The target is a DUF2283 domain-containing protein from a Dehalococcoidia bacterium, possibly just one domain of it, with the sequence: MQDQRAEYDEARDRLYVQLLDESVDNTVALDDRRSVDYTADGRIVGVQFAKPFAGGINLSGIPLARVVGALILQSGHKFRMVE

The starting binder is a nanobody of 117 residues: QVQLQESGGGLVEAGGSLRLSCLGSGLVSILDYVGWFRQAPGKEREFVASIWWDSGATNYADSVKGRFTISRDNAKNTVYLQMSSLKPEDTAVYYCAGLTTSFDPVWGQGTQVTVSS

Predicted structure:
């Protein structure tokens, strides 16, 4: 989908990976650095990463991690991947 | 570990064609996703095209759609970018990059493409 993208906010060191262009109904925190946004009917809108430059990106347990990882690569930013 | 090496860059006149190659070496069986990127002087690196290894599904930036084709030769562990109808604005250093099945990024060193008017 053409709406899928990863956007990096350099000033805040925050990365958002958008999968759907729809309203967020609820957000689930996976931990202090990672959260997932959902629509009301349970589809994934996007994934937020806190401090990805400072602390790296952990894709373990992320829904649709293959697509999320590809979109991060497509952003052109070189982030450290961590486990 | 896996490495990527680009080749095929050069000088070409506008309207011309060029094929870039991205050769994988090492443990190439773990590559899951491969893409081409480019960076022109004074600009940010931008996505050009990508291919998923298992499905063969491709994606293209709007600026190259219809002019560039990404493909893979499994026997040669090589990903290609066929560029046609080249424009001066396609001038850039082109990079091959991939993700492994463990989400490790791998970047090549880049190859220069220059399109003269």
């Amino acid at each position: 989908m053409q709406d899928q993208r990863a956007e990096y906010d350099e000033a805040r060191d925050r990365l958002y990976v958008q999968l759907l262009d729809e309203s967020v109904d609820n957000t689930v925190a996976l931990d202090d650095r990672r959260s997932v946004d959902y629509t009301a009917d349970g589809r994934i809108v996007g994934v937020q990463f806190a401090k990805p430059f400072a602390g790296g990106i952990n894709l373990s347990g992320i829904p649709l991690a293959r697509v999320v990882g590809a979109l991060i690569l497509q952003s052109g930013h070189k982030f450290r991947m961590v486990e | 570990q896996v490495q990527l090496q680009e080749s095929g860059g050069g000088l070409v006149e506008a309207g011309g064609s060029l094929r870039l190659s991205c050769l994988g070496s090492g443990l190439v069986s773990i590559l899951d996703y491969v893409g081409w990127f480019r960076q022109a002087p004074g600009k940010e690196r931008e996505f050009v095209a990508s291919i998923w290894w298992d499905s063969g599904a491709t994606n293209y930036a709007d600026s190259v759609k219809g002019r560039f084709t990404i493909s893979r030769d499994n026997a040669k562990n090589t990903v290609y970018l066929q560029m046609s109808s080249l424009k001066p604005e396609d001038t850039a250093v082109y990079y091959c990059a991939g993700l492994t099945t463990s989400f490790d990024p791998v970047w090549g060193q880049g190859t220069q493409v220059t399109v003269s008017s």

The site centres on a helical stretch of the target, where the charged R66 and the polar Q74 flank the small G69 and A70 and the hydrophobic L73. Target loops add L59, K78, M81 and E83. The nanobody meets this surface with all three of its CDR loops and with the framework residues F37, F47 and W107. Both chains are numbered sequentially, without an antibody numbering scheme.

All structures and outcomes here are computed predictions, untested by experiment. Each mutant is compared with the parent sequence, the best design up to that point, and a mutation is carried forward only if it improves on that parent.

S102->V changes a CDR3 serine that has no lasting contact with the target. The mutation is predicted to have essentially no effect on binding. Valine finds no steady partner either, which probably explains why a hydroxyl and a methyl group serve equally well.

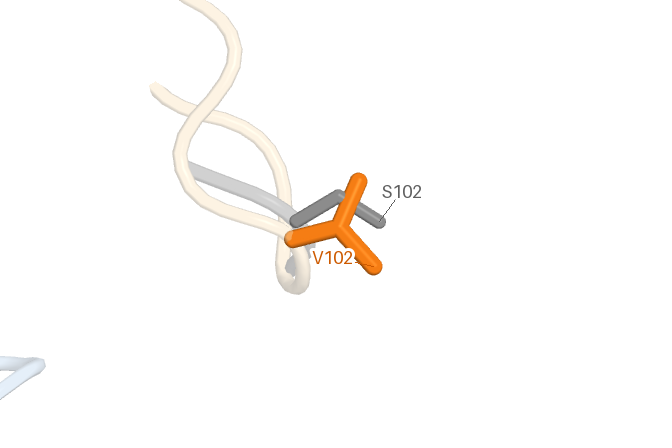
S102->V, with the old side chain in gray and the new one in orange; target residues, blue in close-ups, are too distant to be drawn here. Here and below, any dashes link polar atoms that lie close in one sampled model; some don't hold up in repeat predictions, and the text doesn't count them.

D32->E lengthens the CDR1 aspartate that forms a salt bridge with the target's R66. The variant is predicted to bind the target worse. Glutamate keeps the salt bridge and also rests against R66, so the contacts do not explain the loss. The longer, more flexible side chain may cost more to hold in place.

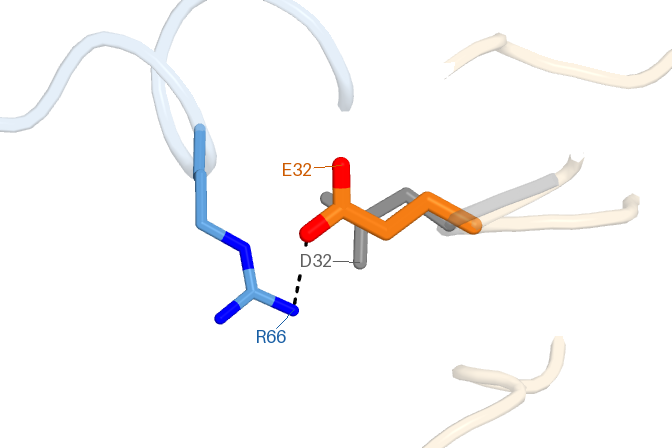
D32->E beside the target's R66.

L99->W replaces a CDR3 leucine that lies against G69 and L73 of the target helix. The variant shows greatly reduced binding in the prediction, and no reliable arrangement of the complex emerges. Glycine lets a partner come close to the helix backbone, and a bulky indole may be too large for so near an approach.

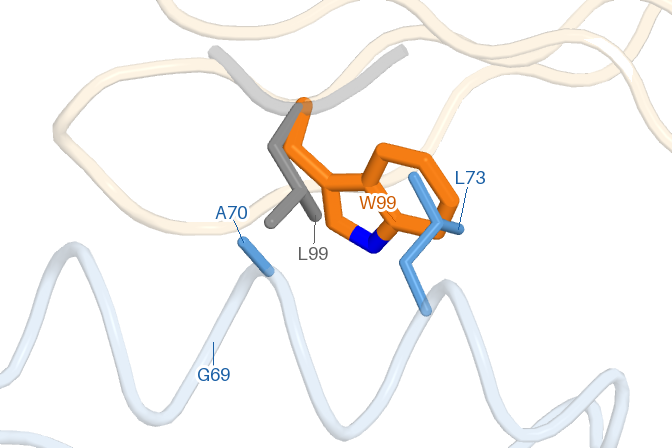
L99->W overlaid on the parent's pose, with target residues G69, A70 and L73.

D54->Y alters the CDR2 aspartate that also pairs with the target's R66. According to the structural model, the mutation decreases binding. Tyrosine makes no persistent contact with the target, so the likely cause is a salt bridge lost with nothing in its place.

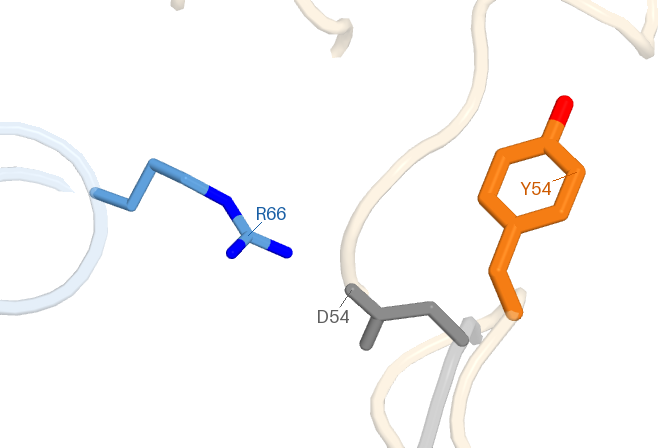
D54->Y beside the target's R66.

W52->Y exchanges one aromatic residue for another in CDR2, where tryptophan covers the target's R66 and A70. The calculation suggests far poorer binding, and the mutant cannot be placed on the target with confidence. A broad indole suits the flat guanidinium and aliphatic stem of an arginine, and the smaller ring may be unable to span R66 and A70 together.

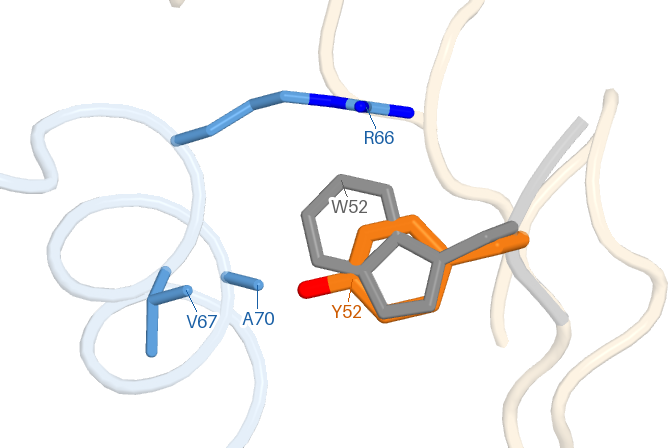
W52->Y with target residues R66, V67 and A70.

L99->V shortens the binder side chain that meets the target's G69 and L73. With this mutation the modelled complex weakens greatly, and its geometry becomes uncertain. Valine is still hydrophobic, but it branches next to the backbone and may fall short of the surface that leucine reaches.

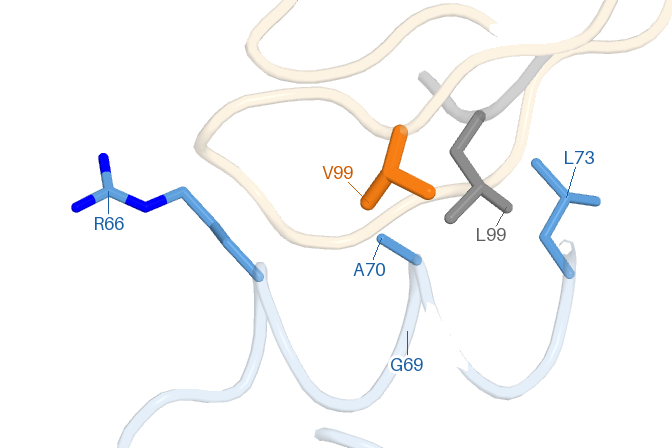
L99->V with target residues R66, G69, A70 and L73.

L99->F puts a phenyl ring in place of the same leucine, opposite the target's G69 and L73. The mutation sharply weakens predicted binding, again leaving no dependable binding mode. Since one smaller and two larger hydrophobic residues all fail, the position appears to select for shape, and hydrophobicity alone is not enough.

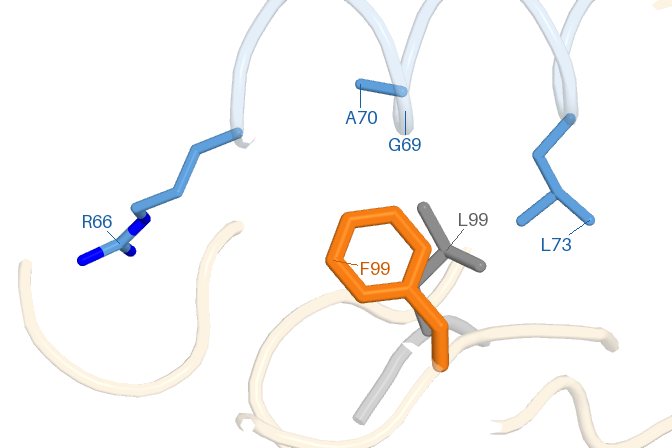
L99->F with target residues R66, G69, A70 and L73.

D54->N converts the CDR2 partner of the target's R66 into its amide. The variant is expected to bind the target worse. Asparagine, like tyrosine, holds no steady contact. Because it nearly matches aspartate in size and shape, this mutant points to the negative charge as the useful property.

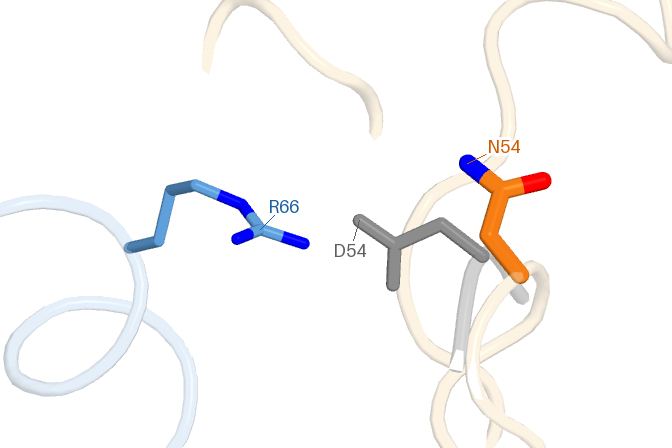
D54->N beside the target's R66.

W52->N substitutes a small polar residue for the indole that rests on the target's R66 and A70. The variant shows much lower computed binding, with no well-defined placement on the target. As with tyrosine, the loss of a broad packing surface is a plausible cause.

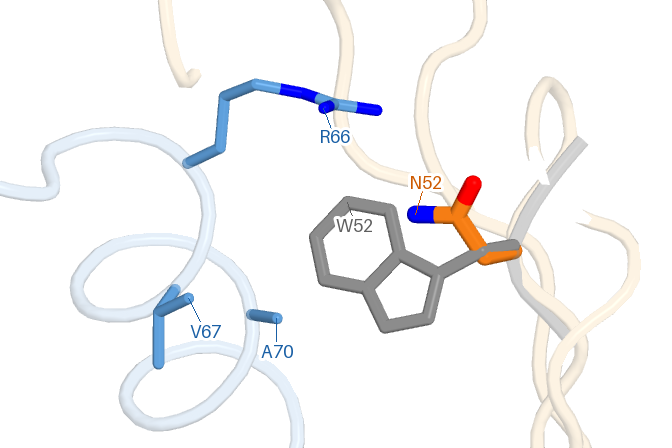
W52->N overlaid on the parent's pose, with target residues R66, V67 and A70.

D32->R reverses the charge of the CDR1 residue paired with the target's R66. In the structural model, binding decreases steeply and no trustworthy complex forms. An attraction has presumably become a repulsion between two arginines, which would explain why the penalty exceeds that for glutamate.

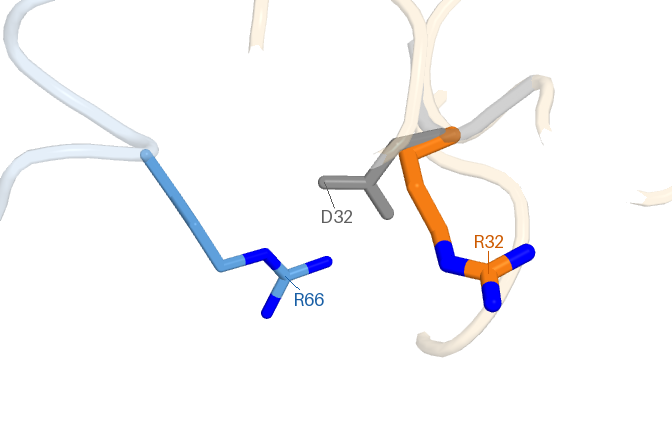
D32->R overlaid on the parent's pose, with the target's R66.

P105->T replaces a CDR3 proline that touches the target's M81. The calculation suggests better binding, and this mutant becomes the parent sequence. Threonine lies against the target's L73 instead, while the binder's F103 gains contacts with target residues G69 and E83. Proline restricts the backbone, so its removal may let the loop settle more closely, with part of the benefit arising at a neighbouring residue.

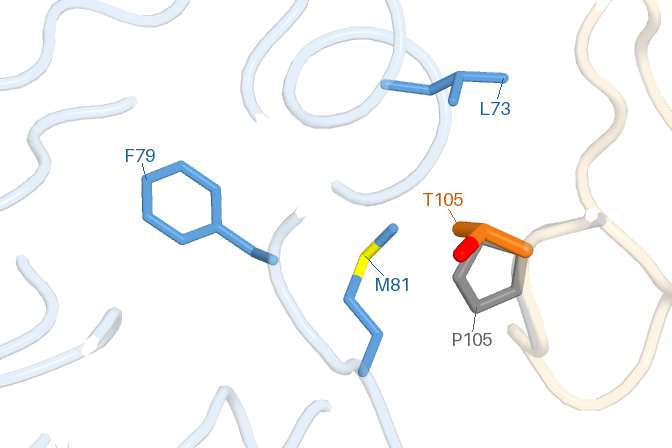
P105->T with target residues L73, F79 and M81.

Y33->F removes the hydroxyl from a CDR1 tyrosine that sits against the target's A70 and L73 and hydrogen-bonds to its Q74. The modelled complex holds about as well as before, and the parent keeps tyrosine. The ring preserves the packing, and the binder's S50 now hydrogen-bonds to Q74, which may make up for the bond that is lost.

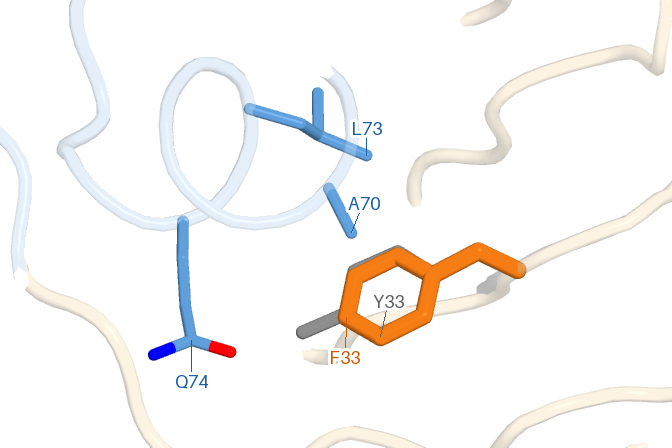
Y33->F with target residues A70, L73 and Q74.

T105->W enlarges the CDR3 residue that now contacts the target's L73. The mutation is predicted to weaken binding severely, and the nanobody has no clear position on the target. Proline and threonine are both compact, so there is probably too little room for an indole.

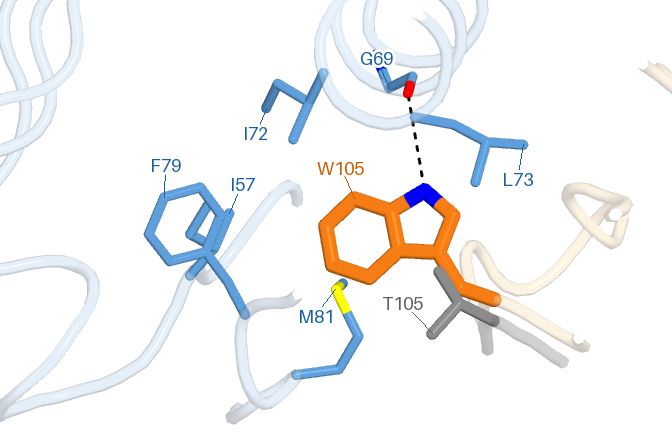
T105->W among target residues I57, G69, I72, L73, F79 and M81.

F103->V trims the CDR3 phenylalanine that reaches the target's L59, A65, R66, G69 and E83. The variant is computed to bind the target far worse. Valine retains only L59, and a new contact between the binder's L99 and the target's A70 does not compensate. The ring seems to bridge the helix and adjacent loops, a distance that valine cannot cover.

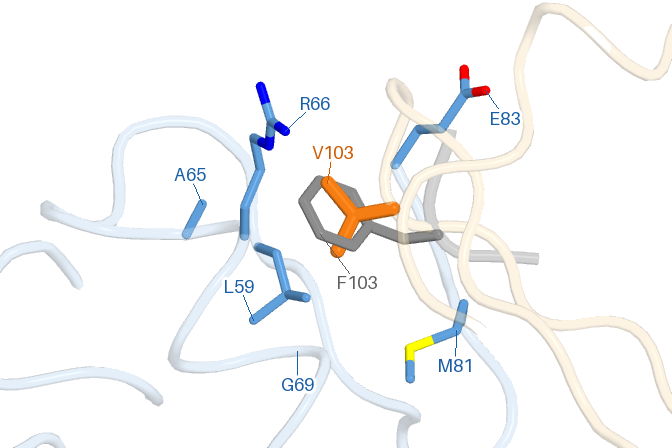
F103->V among target residues L59, A65, R66, G69, M81 and E83.

F103->E puts an acid in place of the same ring, whose target partners include both R66 and E83. The variant shows a large drop in predicted binding. Glutamate touches only the target's L59 and forms no salt bridge with R66, although the binder's L99 and T105 pick up the target's A70 and M81, respectively. Lost ring packing is again the likely cause, perhaps compounded by a negative charge near E83.

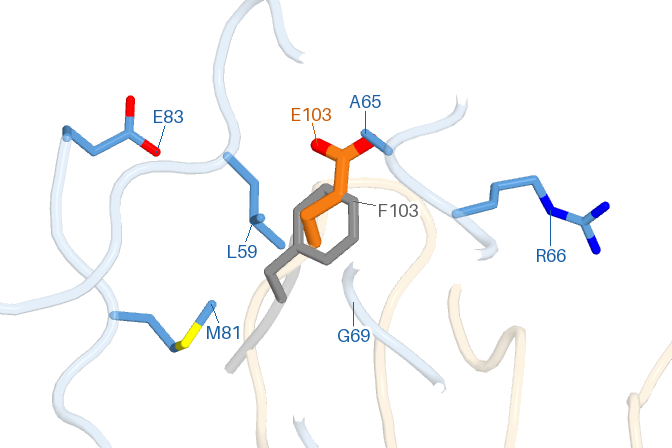
F103->E among target residues L59, A65, R66, G69, M81 and E83.

Y33->N places a short amide where the binder's tyrosine meets the target's A70, L73 and Q74. According to the model, binding decreases. Asparagine only grazes A70 and L73 and makes no bond to Q74. In CDR3, T105 gains the target's M81, but F103 loses G69 and E83. Taken with the phenylalanine mutant, this suggests that the ring matters more than the polar group.

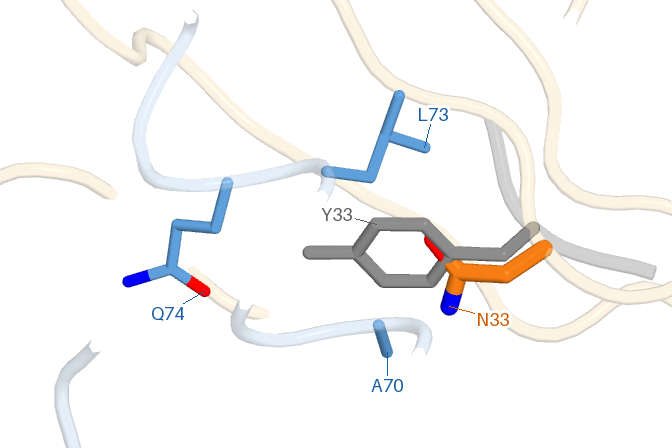
Y33->N with target residues A70, L73 and Q74.

W53->I changes a CDR2 tryptophan that makes no regular contact with the target. The calculation suggests better binding, and the mutation joins P105->T in the parent sequence. Isoleucine has no steady contact either, so direct interactions do not account for the gain. An indirect effect on the adjacent binder residues W52 and D54 is one possibility.

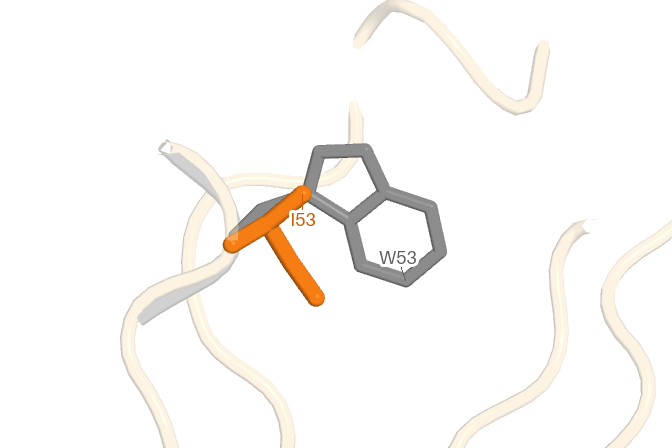
W53->I, with no target residue near enough to be drawn.

A57->G removes a methyl group from a CDR2 residue with no stable partner on the target. The predicted complex remains about as strong as before, and alanine stays. Glycine likewise does not engage the target, and any added flexibility seems to matter little.

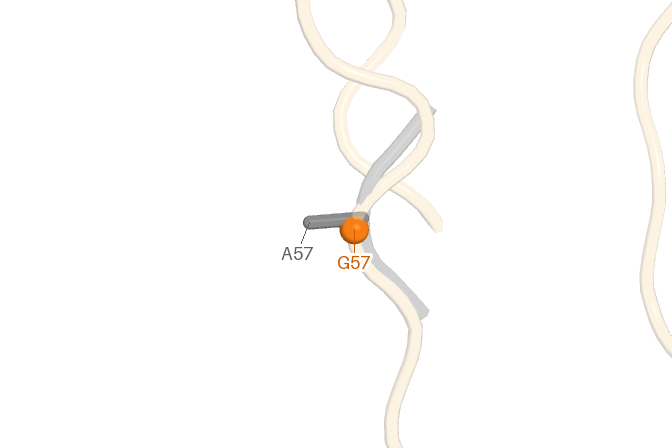
A57->G, with no target residue near enough to be drawn.

W52->L puts an aliphatic side chain in place of the tryptophan, which in the current parent covers the target's R66, V67 and A70. The mutation greatly weakens predicted binding and yields no convincing complex. Aromatic, polar and aliphatic replacements thus all fare badly, which implies a need for the size and flat shape of the indole.

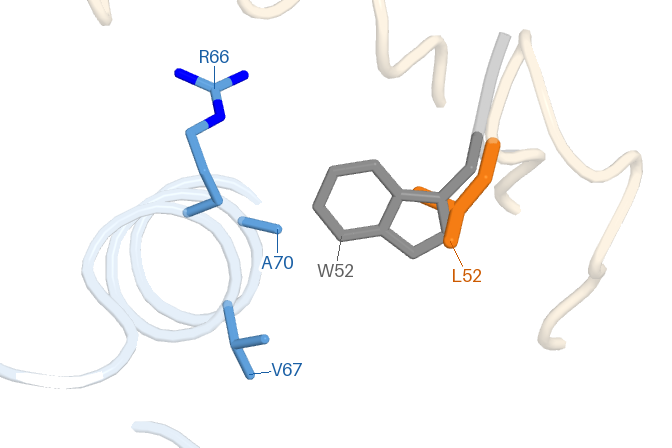
W52->L with target residues R66, V67 and A70.

The best design overall carries P105->T and W53->I: QVQLQESGGGLVEAGGSLRLSCLGSGLVSILDYVGWFRQAPGKEREFVASIWIDSGATNYADSVKGRFTISRDNAKNTVYLQMSSLKPEDTAVYYCAGLTTSFDTVWGQGTQVTVSS

It is predicted to bind better than the starting nanobody, and its interface is modelled with moderate confidence.

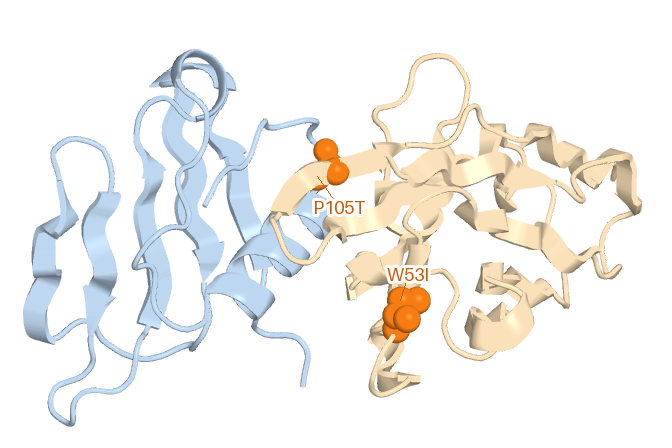
The whole final complex, with the target in pale blue, the binder in pale orange and the side chains introduced by P105->T and W53->I as orange spheres.

The predictions favor a binder that surrounds the target's R66 with negative charge and aromatic surface. Aspartates at binder positions 32 and 54 supply the salt bridges, while W52 and F103 lie against the arginine and its neighbours. Further along the target helix, the preferred binder residues are leucine at 99 over G69, tyrosine or phenylalanine at 33 over A70 and L73, and a compact threonine at 105 beside L73. The framework aromatics F37, F47 and W107 complete the cover around the target's L73 and Q74, although no mutant tests them. Among binder positions without direct contact, isoleucine is favored over tryptophan at 53, and 57 and 102 tolerate the small changes tried.

The same predictions argue against lengthening or reversing the acid at binder position 32, neutralizing 54, shrinking W52, removing the ring at 33 or 103, and putting a bulky residue at 105. At 99, even other hydrophobic residues are poor substitutes, so this target appears to ask for a close match in shape as well as in chemistry.